Scientist: The target is a putative MerR family transcriptional regulator from Aquificaceae.

Target sequence: MRIGELANRLGINPKTLRYWEEIGLLPPPDRDASGYRDYTEEYVFLCEFILKAKSMGFKLEDIKEIISLKLSGRTPCGCVEEKIREKIREIERLIEELKSQRELLESMLKERRDMPASVCPIIESIG

Starting nanobody, numbered sequentially along the chain: QVQLQESGGGLVQPGGSLRLSCAASGFVSSIFLLRWYRQAPGEEREFVAFILSGINFDNYADSVKGRFTISRDNGKNTLYLQMNSLKPEDTAVYFCVAVDRSWEESWGQGTQVTVSS

The predicted pose of the binder on its target:
């Protein structure tokens, strides 16, 4: 597929794909007879992994190393291991915050059940 | 499921060459990535090389770079490892690994390579 089709399927700008190739995050694709980049379906899978790592807040230089380790099947060590552990701790903290928010909302629904139906703060409040 | 069978191991003198083969069968269309690992007695498994199935890209462990070449035959679902300038330190069981798009690994049973004078 051409770079425009790949970018469209990923919901990103084609310039992003060229940049990822330039910095070595993405392997350079083969060229077709006309000299255009020719991406395989495997590029969709690899790019989706990159996007997922970006969404977790990893920097591109860290994603490059994470991908290299993942492709090699090697365990992270040193700086990359510490960055992954720090991210895990951040995610764990967010999970606890979201659990607390869920519990608060659930308790508000229990309080509403004990009130007359005509007194609903959520429905009667105007935003 | 992907099934993998290694072959081509054996006894070779230092400086010699061997070519390992790995035949893949089953859901081979799910394979994204192919790897060689090796394991010497009493050691942890060690990465040797990888090749992507649909992308012309490979890489090697530093210890084998310049001596080993990974390749694949698209039509035969076969992975190869050409091992040149073999050293006693290369003595190990060599494993073929296929990795699918879910990052799930399928392992071969291994083939023994022995480099001994």
């Amino acid at each position: 597929m051409r770079i425009g089709e790949l970018a469209n399927r990923l919901g990103i700008n084609p310039k992003t794909l060229r940049y990822w190739e330039e910095i070595g995050l993405l392997p350079p694709p083969d060229r077709d007879a006309s000299g255009y980049r020719d991406y395989t379906e495997e590029y969709v899978f690899l790019c989706e992994f990159i996007l997922k790592a970006k969404s977790m807040g990893f920097k591109l230089e860290d994603i490059k190393e994470i991908i290299s380790l993942k492709l090699s099947g090697r365990t992270p060590c040193g700086c990359v291991e510490e960055k992954i552990r720090e991210k895990i701790r951040e995610i764990e903290r967010l999970i606890e915050e979201l659990k607390s928010q869920r519990e608060l909302l659930e308790s508000m629904l229990k309080e509403r059940r004990d009130m007359p139906a005509s007194v609903c703060p959520i429905i009667e409040s105007i935003g | 499921q992907v099934q993998l069978q290694e072959s081509g191991g054996g006894l070779v003198q230092p400086g010699g060459s061997l070519r390992l083969s790995c035949a893949a069968s089953g859901f081979v269309s799910s394979i994204f990535l192919l790897r060689w690992y090796r394991q010497a007695p009493g050691e942890e498994r060690e990465f040797v090389a990888f090749i992507l199935s649909g992308i012309n890209f490979d890489n090697y462990a530093d210890s084998v770079k310049g001596r080993f070449t990974i390749s694949r035959d698209n039509g035969k679902n076969t992975l190869y490892l050409q091992m040149n300038s073999l050293k006693p330190e290369d003595t190990a069981v060599y494993f073929c690994v296929a990795v699918d798009r879910s990052w799930e690994e399928s392992w071969g049973q291994g083939t023994q390579v022995t480099v001994s004078s």

All structures and outcomes here are predicted, not measured, and real binding may differ.

The first trial is F57L in the binder's CDR2, where F57 rests against target P27. Which way does predicted binding move?

Colleague: Neither way, so the parent sequence stays. L57 still meets P27, and binder L52 gains contact with target E42 and L71. A smaller hydrophobic side chain seems sufficient in this setting.

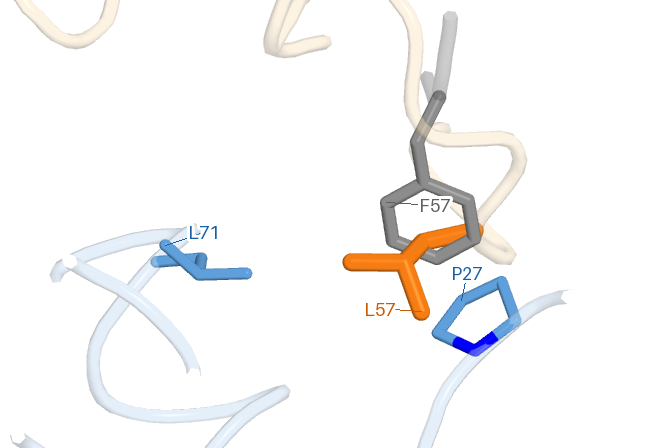
F57L near target P27 and L71, with the old binder laid onto the new pose; the old side chain is gray, the new one orange and target residues blue. Only one of the repeated predictions is pictured each time, with dashes for its possible hydrogen bonds; a bond that most other predictions lack is treated as absent in the text.

Scientist: Binder N56 only grazes target D30. Would N56P be expected to beat the parent sequence?

Colleague: Most likely, yes, and it is carried forward. P56 sits against target P29 and D30. Its ring probably fits this target loop better, and may also stiffen CDR2.

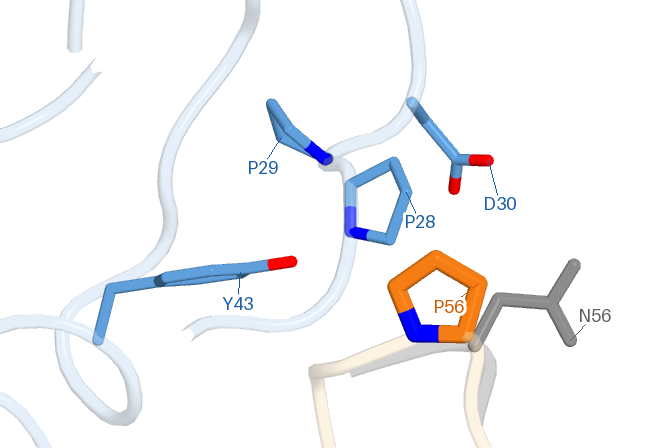
N56P beside target P28, P29, D30 and Y43.

Scientist: Next is R35G+G54R. Binder R35, in CDR1, hydrogen-bonds to the backbone of target K70 and L71 and touches S72. Binder G54 hydrogen-bonds through its backbone to target T40. Is predicted binding weaker or stronger?

Colleague: Much weaker, most likely. The variant cannot be placed reliably, so its contacts are unknown. Losing the arginine's hydrogen bonds is a plausible cause, though this trial cannot separate the changes.

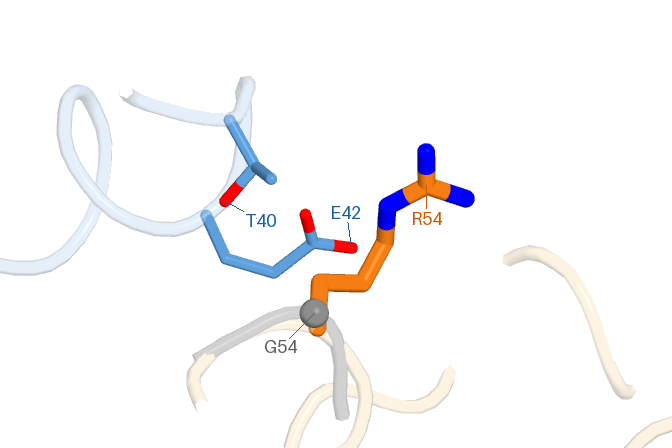
G54R near target T40 and E42, with the variant laid onto the earlier design's pose.

Scientist: Binder F50 contacts target L71 and S72, while binder F57 meets P27. True or false: F50V+F57Y would boost predicted affinity.

Colleague: True, computed affinity rises, and both changes join the parent sequence. V50 only brushes target L71, but Y57 now spans P27 and L71, and binder P56 gains target Y43. Shrinking position 50 may make room for the tyrosine, although neither change is tested alone.

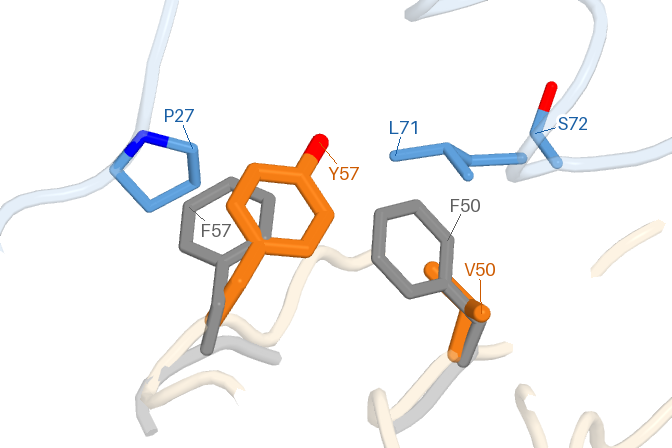
F50V+F57Y with target P27, L71 and S72.

Scientist: Now G54R alone, at the glycine bonded to target T40. In which direction does modelled binding go?

Colleague: It holds level, and the change is not kept. R54 retains the backbone bond, lies against target T40 and E42, and forms a salt bridge with E42. The cost of immobilizing a long side chain may offset those gains. This points toward R35G as the earlier problem, though the parent sequence differed then.

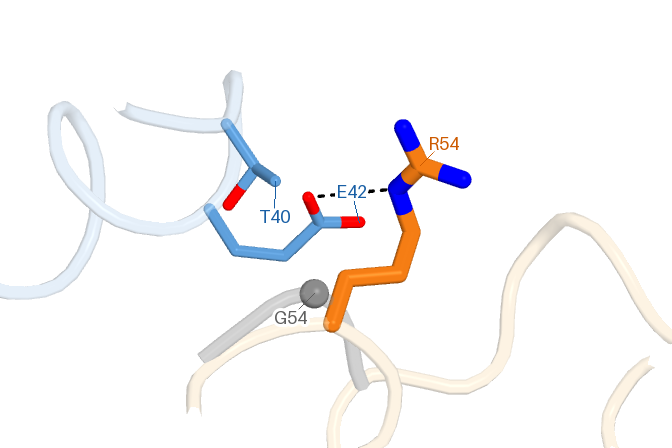
G54R with target T40 and E42.

Scientist: Binder E104, in CDR3, has no consistent target contact. If E104N were built, would it outdo the parent sequence?

Colleague: Probably not; they are predicted to be even, so E104 stays. N104 finds no lasting contact either, which may be why removing the charge matters little.

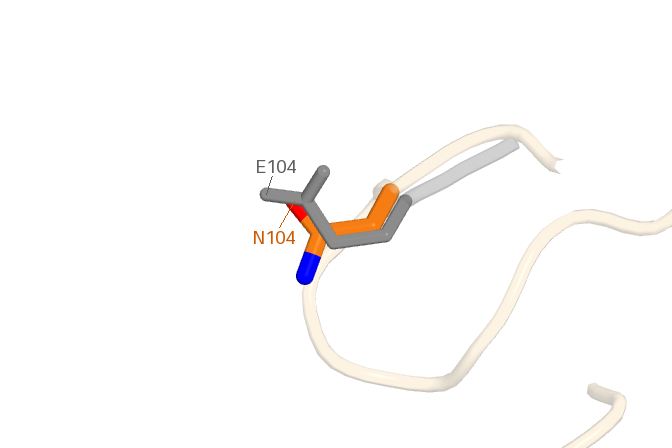
E104N, with no target residue close enough to draw.

Scientist: G54V again replaces the glycine whose backbone bonds to target T40. Should we expect weaker or stronger binding?

Colleague: Weaker, by the prediction. V54 touches target T40 and E42, but the hydrogen bond disappears, and binder P56 loses target P29, D30 and Y43. Since arginine is tolerated, size alone is an unlikely cause. Valine's branching next to the backbone may distort the loop.

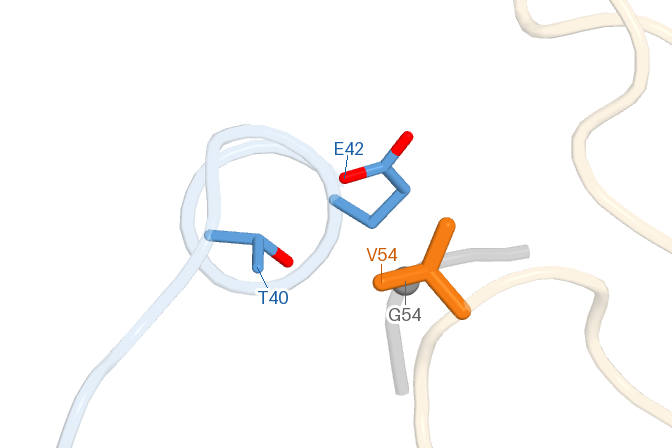
G54V with target T40 and E42.

Scientist: Binder R101, in CDR3, forms a salt bridge with target E42 and leans on F45. True or false: R101Q would raise computed affinity.

Colleague: False; predicted affinity stays level, and R101 remains. Q101 loses the salt bridge but still meets F45, suggesting that the charge pair contributes little overall.

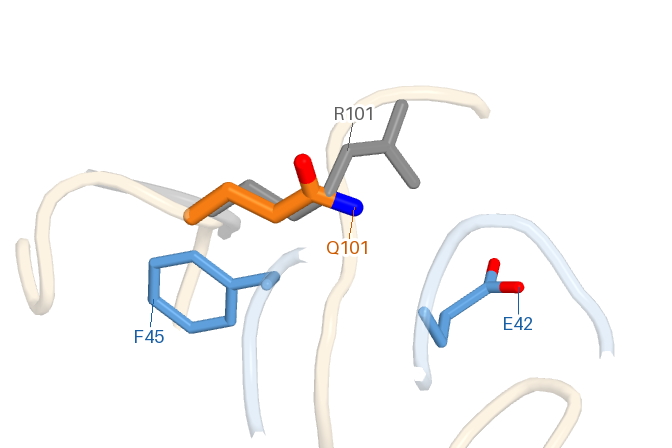
R101Q with target E42 and F45.

Scientist: Binder I55 nestles among target P27, E42, Y43 and L46, and binder P56 meets P29, D30 and Y43. Which way does I55W+P56K move predicted binding?

Colleague: Sharply downward, with no dependable placement on the target. Tryptophan may be too bulky for the isoleucine's niche, while lysine gives up proline's rigidity. Either or both could be responsible.

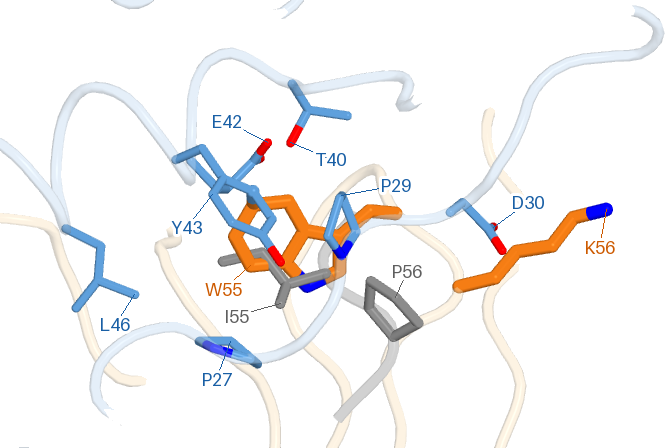
I55W+P56K amid target P27, P29, D30, E42, Y43 and L46.

Scientist: Binder V28, in CDR1, makes no stable contact with the target. Would a V28T variant be expected to surpass the parent sequence?

Colleague: Probably not; they come out even, and V28 stays. The similarly shaped T28 does not engage the target either, so its hydroxyl apparently adds nothing.

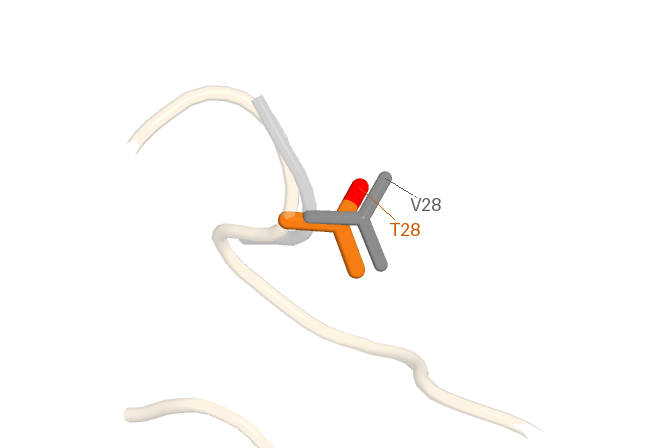
V28T, with no target residue near enough to show.

Scientist: R35Y+G54T replaces the arginine bonded to the backbone of target K70 and L71, and the glycine bonded to T40. Is modelled binding weaker or stronger?

Colleague: Far weaker, most likely, and no trustworthy bound arrangement emerges. Tyrosine probably cannot reproduce arginine's hydrogen bonds, and threonine branches like valine, so both changes are suspects.

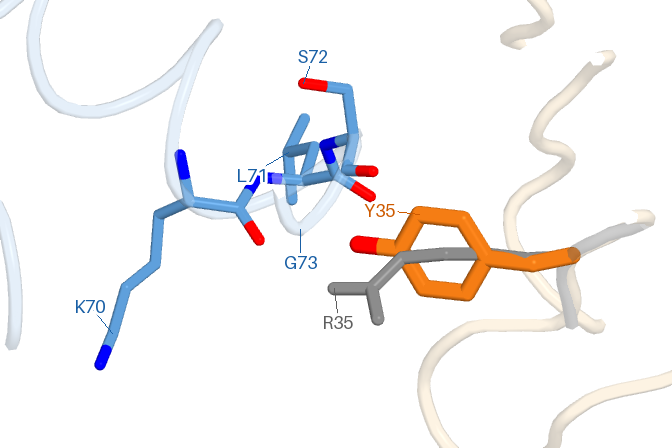
R35Y near target K70, L71, S72 and G73, with the variant laid onto the earlier design's pose.

Scientist: Binder L33, in CDR1, touches target L71, and binder W103, in CDR3, lies against F45, F49 and K70. True or false: L33M+W103M would improve predicted affinity.

Colleague: False; computed affinity falls steeply. M33 keeps L71, but M103 loses both phenylalanines and only skims K70. Binder V50 settles against target L71, while binder I55 loses target L46. Losing the broad aromatic ring is the likelier cause, although it is not isolated.

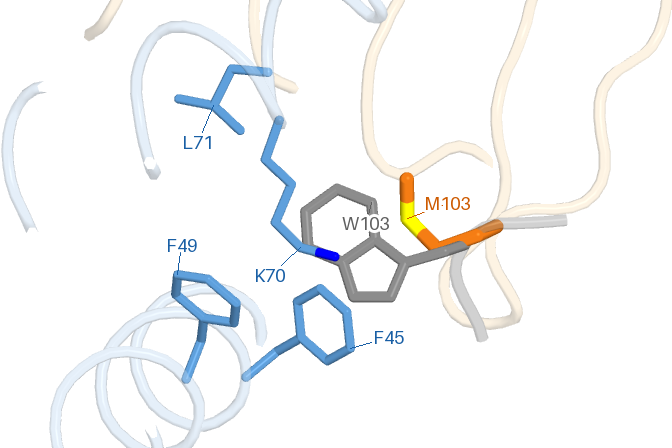
W103M with target F45, F49, K70 and L71.

Scientist: Binder Y57 spans target P27 and L71, and binder R101 engages E42 and F45. Where does Y57L+R101K take expected binding?

Colleague: A long way down. K101 preserves the salt bridge and the F45 contact, while L57 keeps P27 but loses L71. Leucine was tolerated alongside binder F50, so perhaps the smaller V50 makes a ring at 57 necessary to cover L71. A contribution from lysine cannot be excluded.

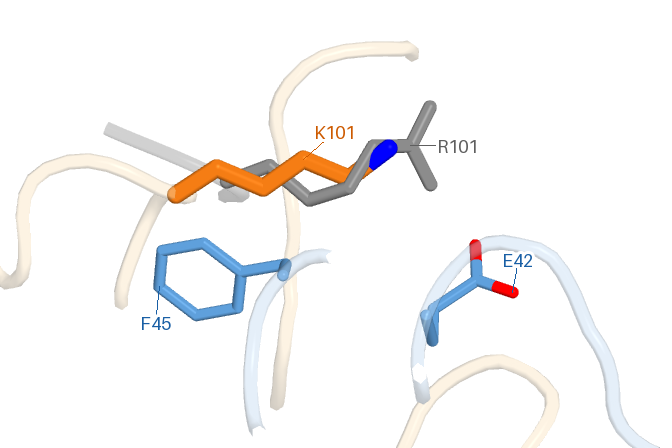
R101K with target E42 and F45.

Scientist: I55S+R101K alters that same arginine and the isoleucine touching target P27, E42, Y43 and L46. Is binding predicted to be weaker or stronger than the parent sequence's?

Colleague: Much weaker, most likely. S55 touches target Y43 and hydrogen-bonds to it and to the P28 backbone, but gives up the other contacts. K101 loses the salt bridge and hardly reaches F45. Binder F32 trades target F45 for L46, binder G54 loses its bond to T40, and binder P56 loses Y43. New hydrogen bonds seem a poor substitute for the hydrophobic fit, though both changes may contribute.

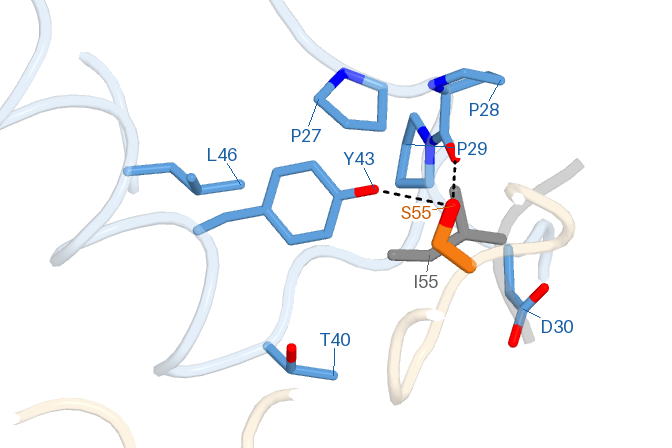
I55S with target P27, P28, Y43 and L46.

Scientist: I55E changes only that isoleucine, seated between target P27, E42, Y43 and L46. Is expected binding weaker or stronger?

Colleague: Far weaker, by the prediction, and how it would sit is uncertain. Glutamate would probably bury a charge in a largely hydrophobic niche, beside the like-charged target E42.

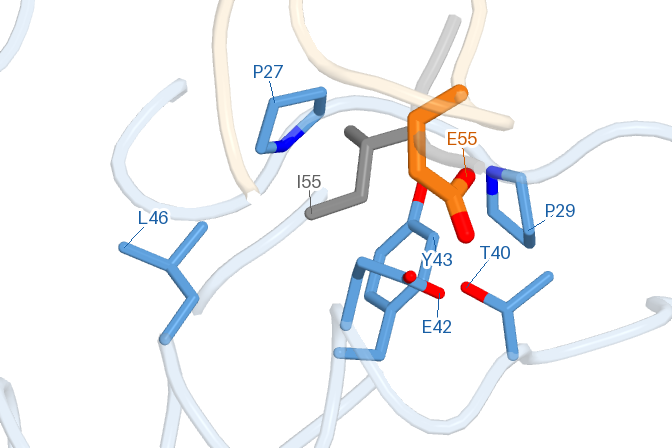
I55E near target P27, E42, Y43 and L46, with the variant laid onto the earlier design's pose.

Scientist: Which design is best overall?

Colleague: The one carrying F50V+N56P+F57Y, predicted to bind far better than the start, with a confidently modelled interface.

Final sequence: QVQLQESGGGLVQPGGSLRLSCAASGFVSSIFLLRWYRQAPGEEREFVAVILSGIPYDNYADSVKGRFTISRDNGKNTLYLQMNSLKPEDTAVYFCVAVDRSWEESWGQGTQVTVSS

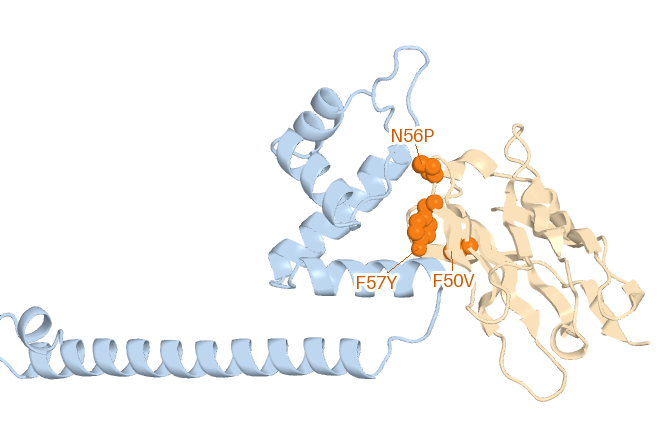
The final complex, with the target pale blue, the binder pale orange and side chains that differ from the start as orange spheres.

Scientist: What does this target want from a binder?

Colleague: The predictions favor a snug CDR2: hydrophobic I55 among target P27, Y43 and L46, proline at 56 against P29, D30 and Y43, and aromatic Y57, paired with V50, across P27 and L71. Binder position 54 should preserve its backbone bond to target T40, as glycine and arginine do.

They also favor keeping binder R35 for the backbone of target K70 and L71, and binder W103 for F45 and F49, though that evidence comes from paired changes. The binder's R101 salt bridge appears dispensable, and the changes at 28 and 104 make little difference.

They argue against a negative charge at 55 and valine at 54. Less certainly, they disfavor small polar or very bulky residues at 55, and small side chains at both 50 and 57.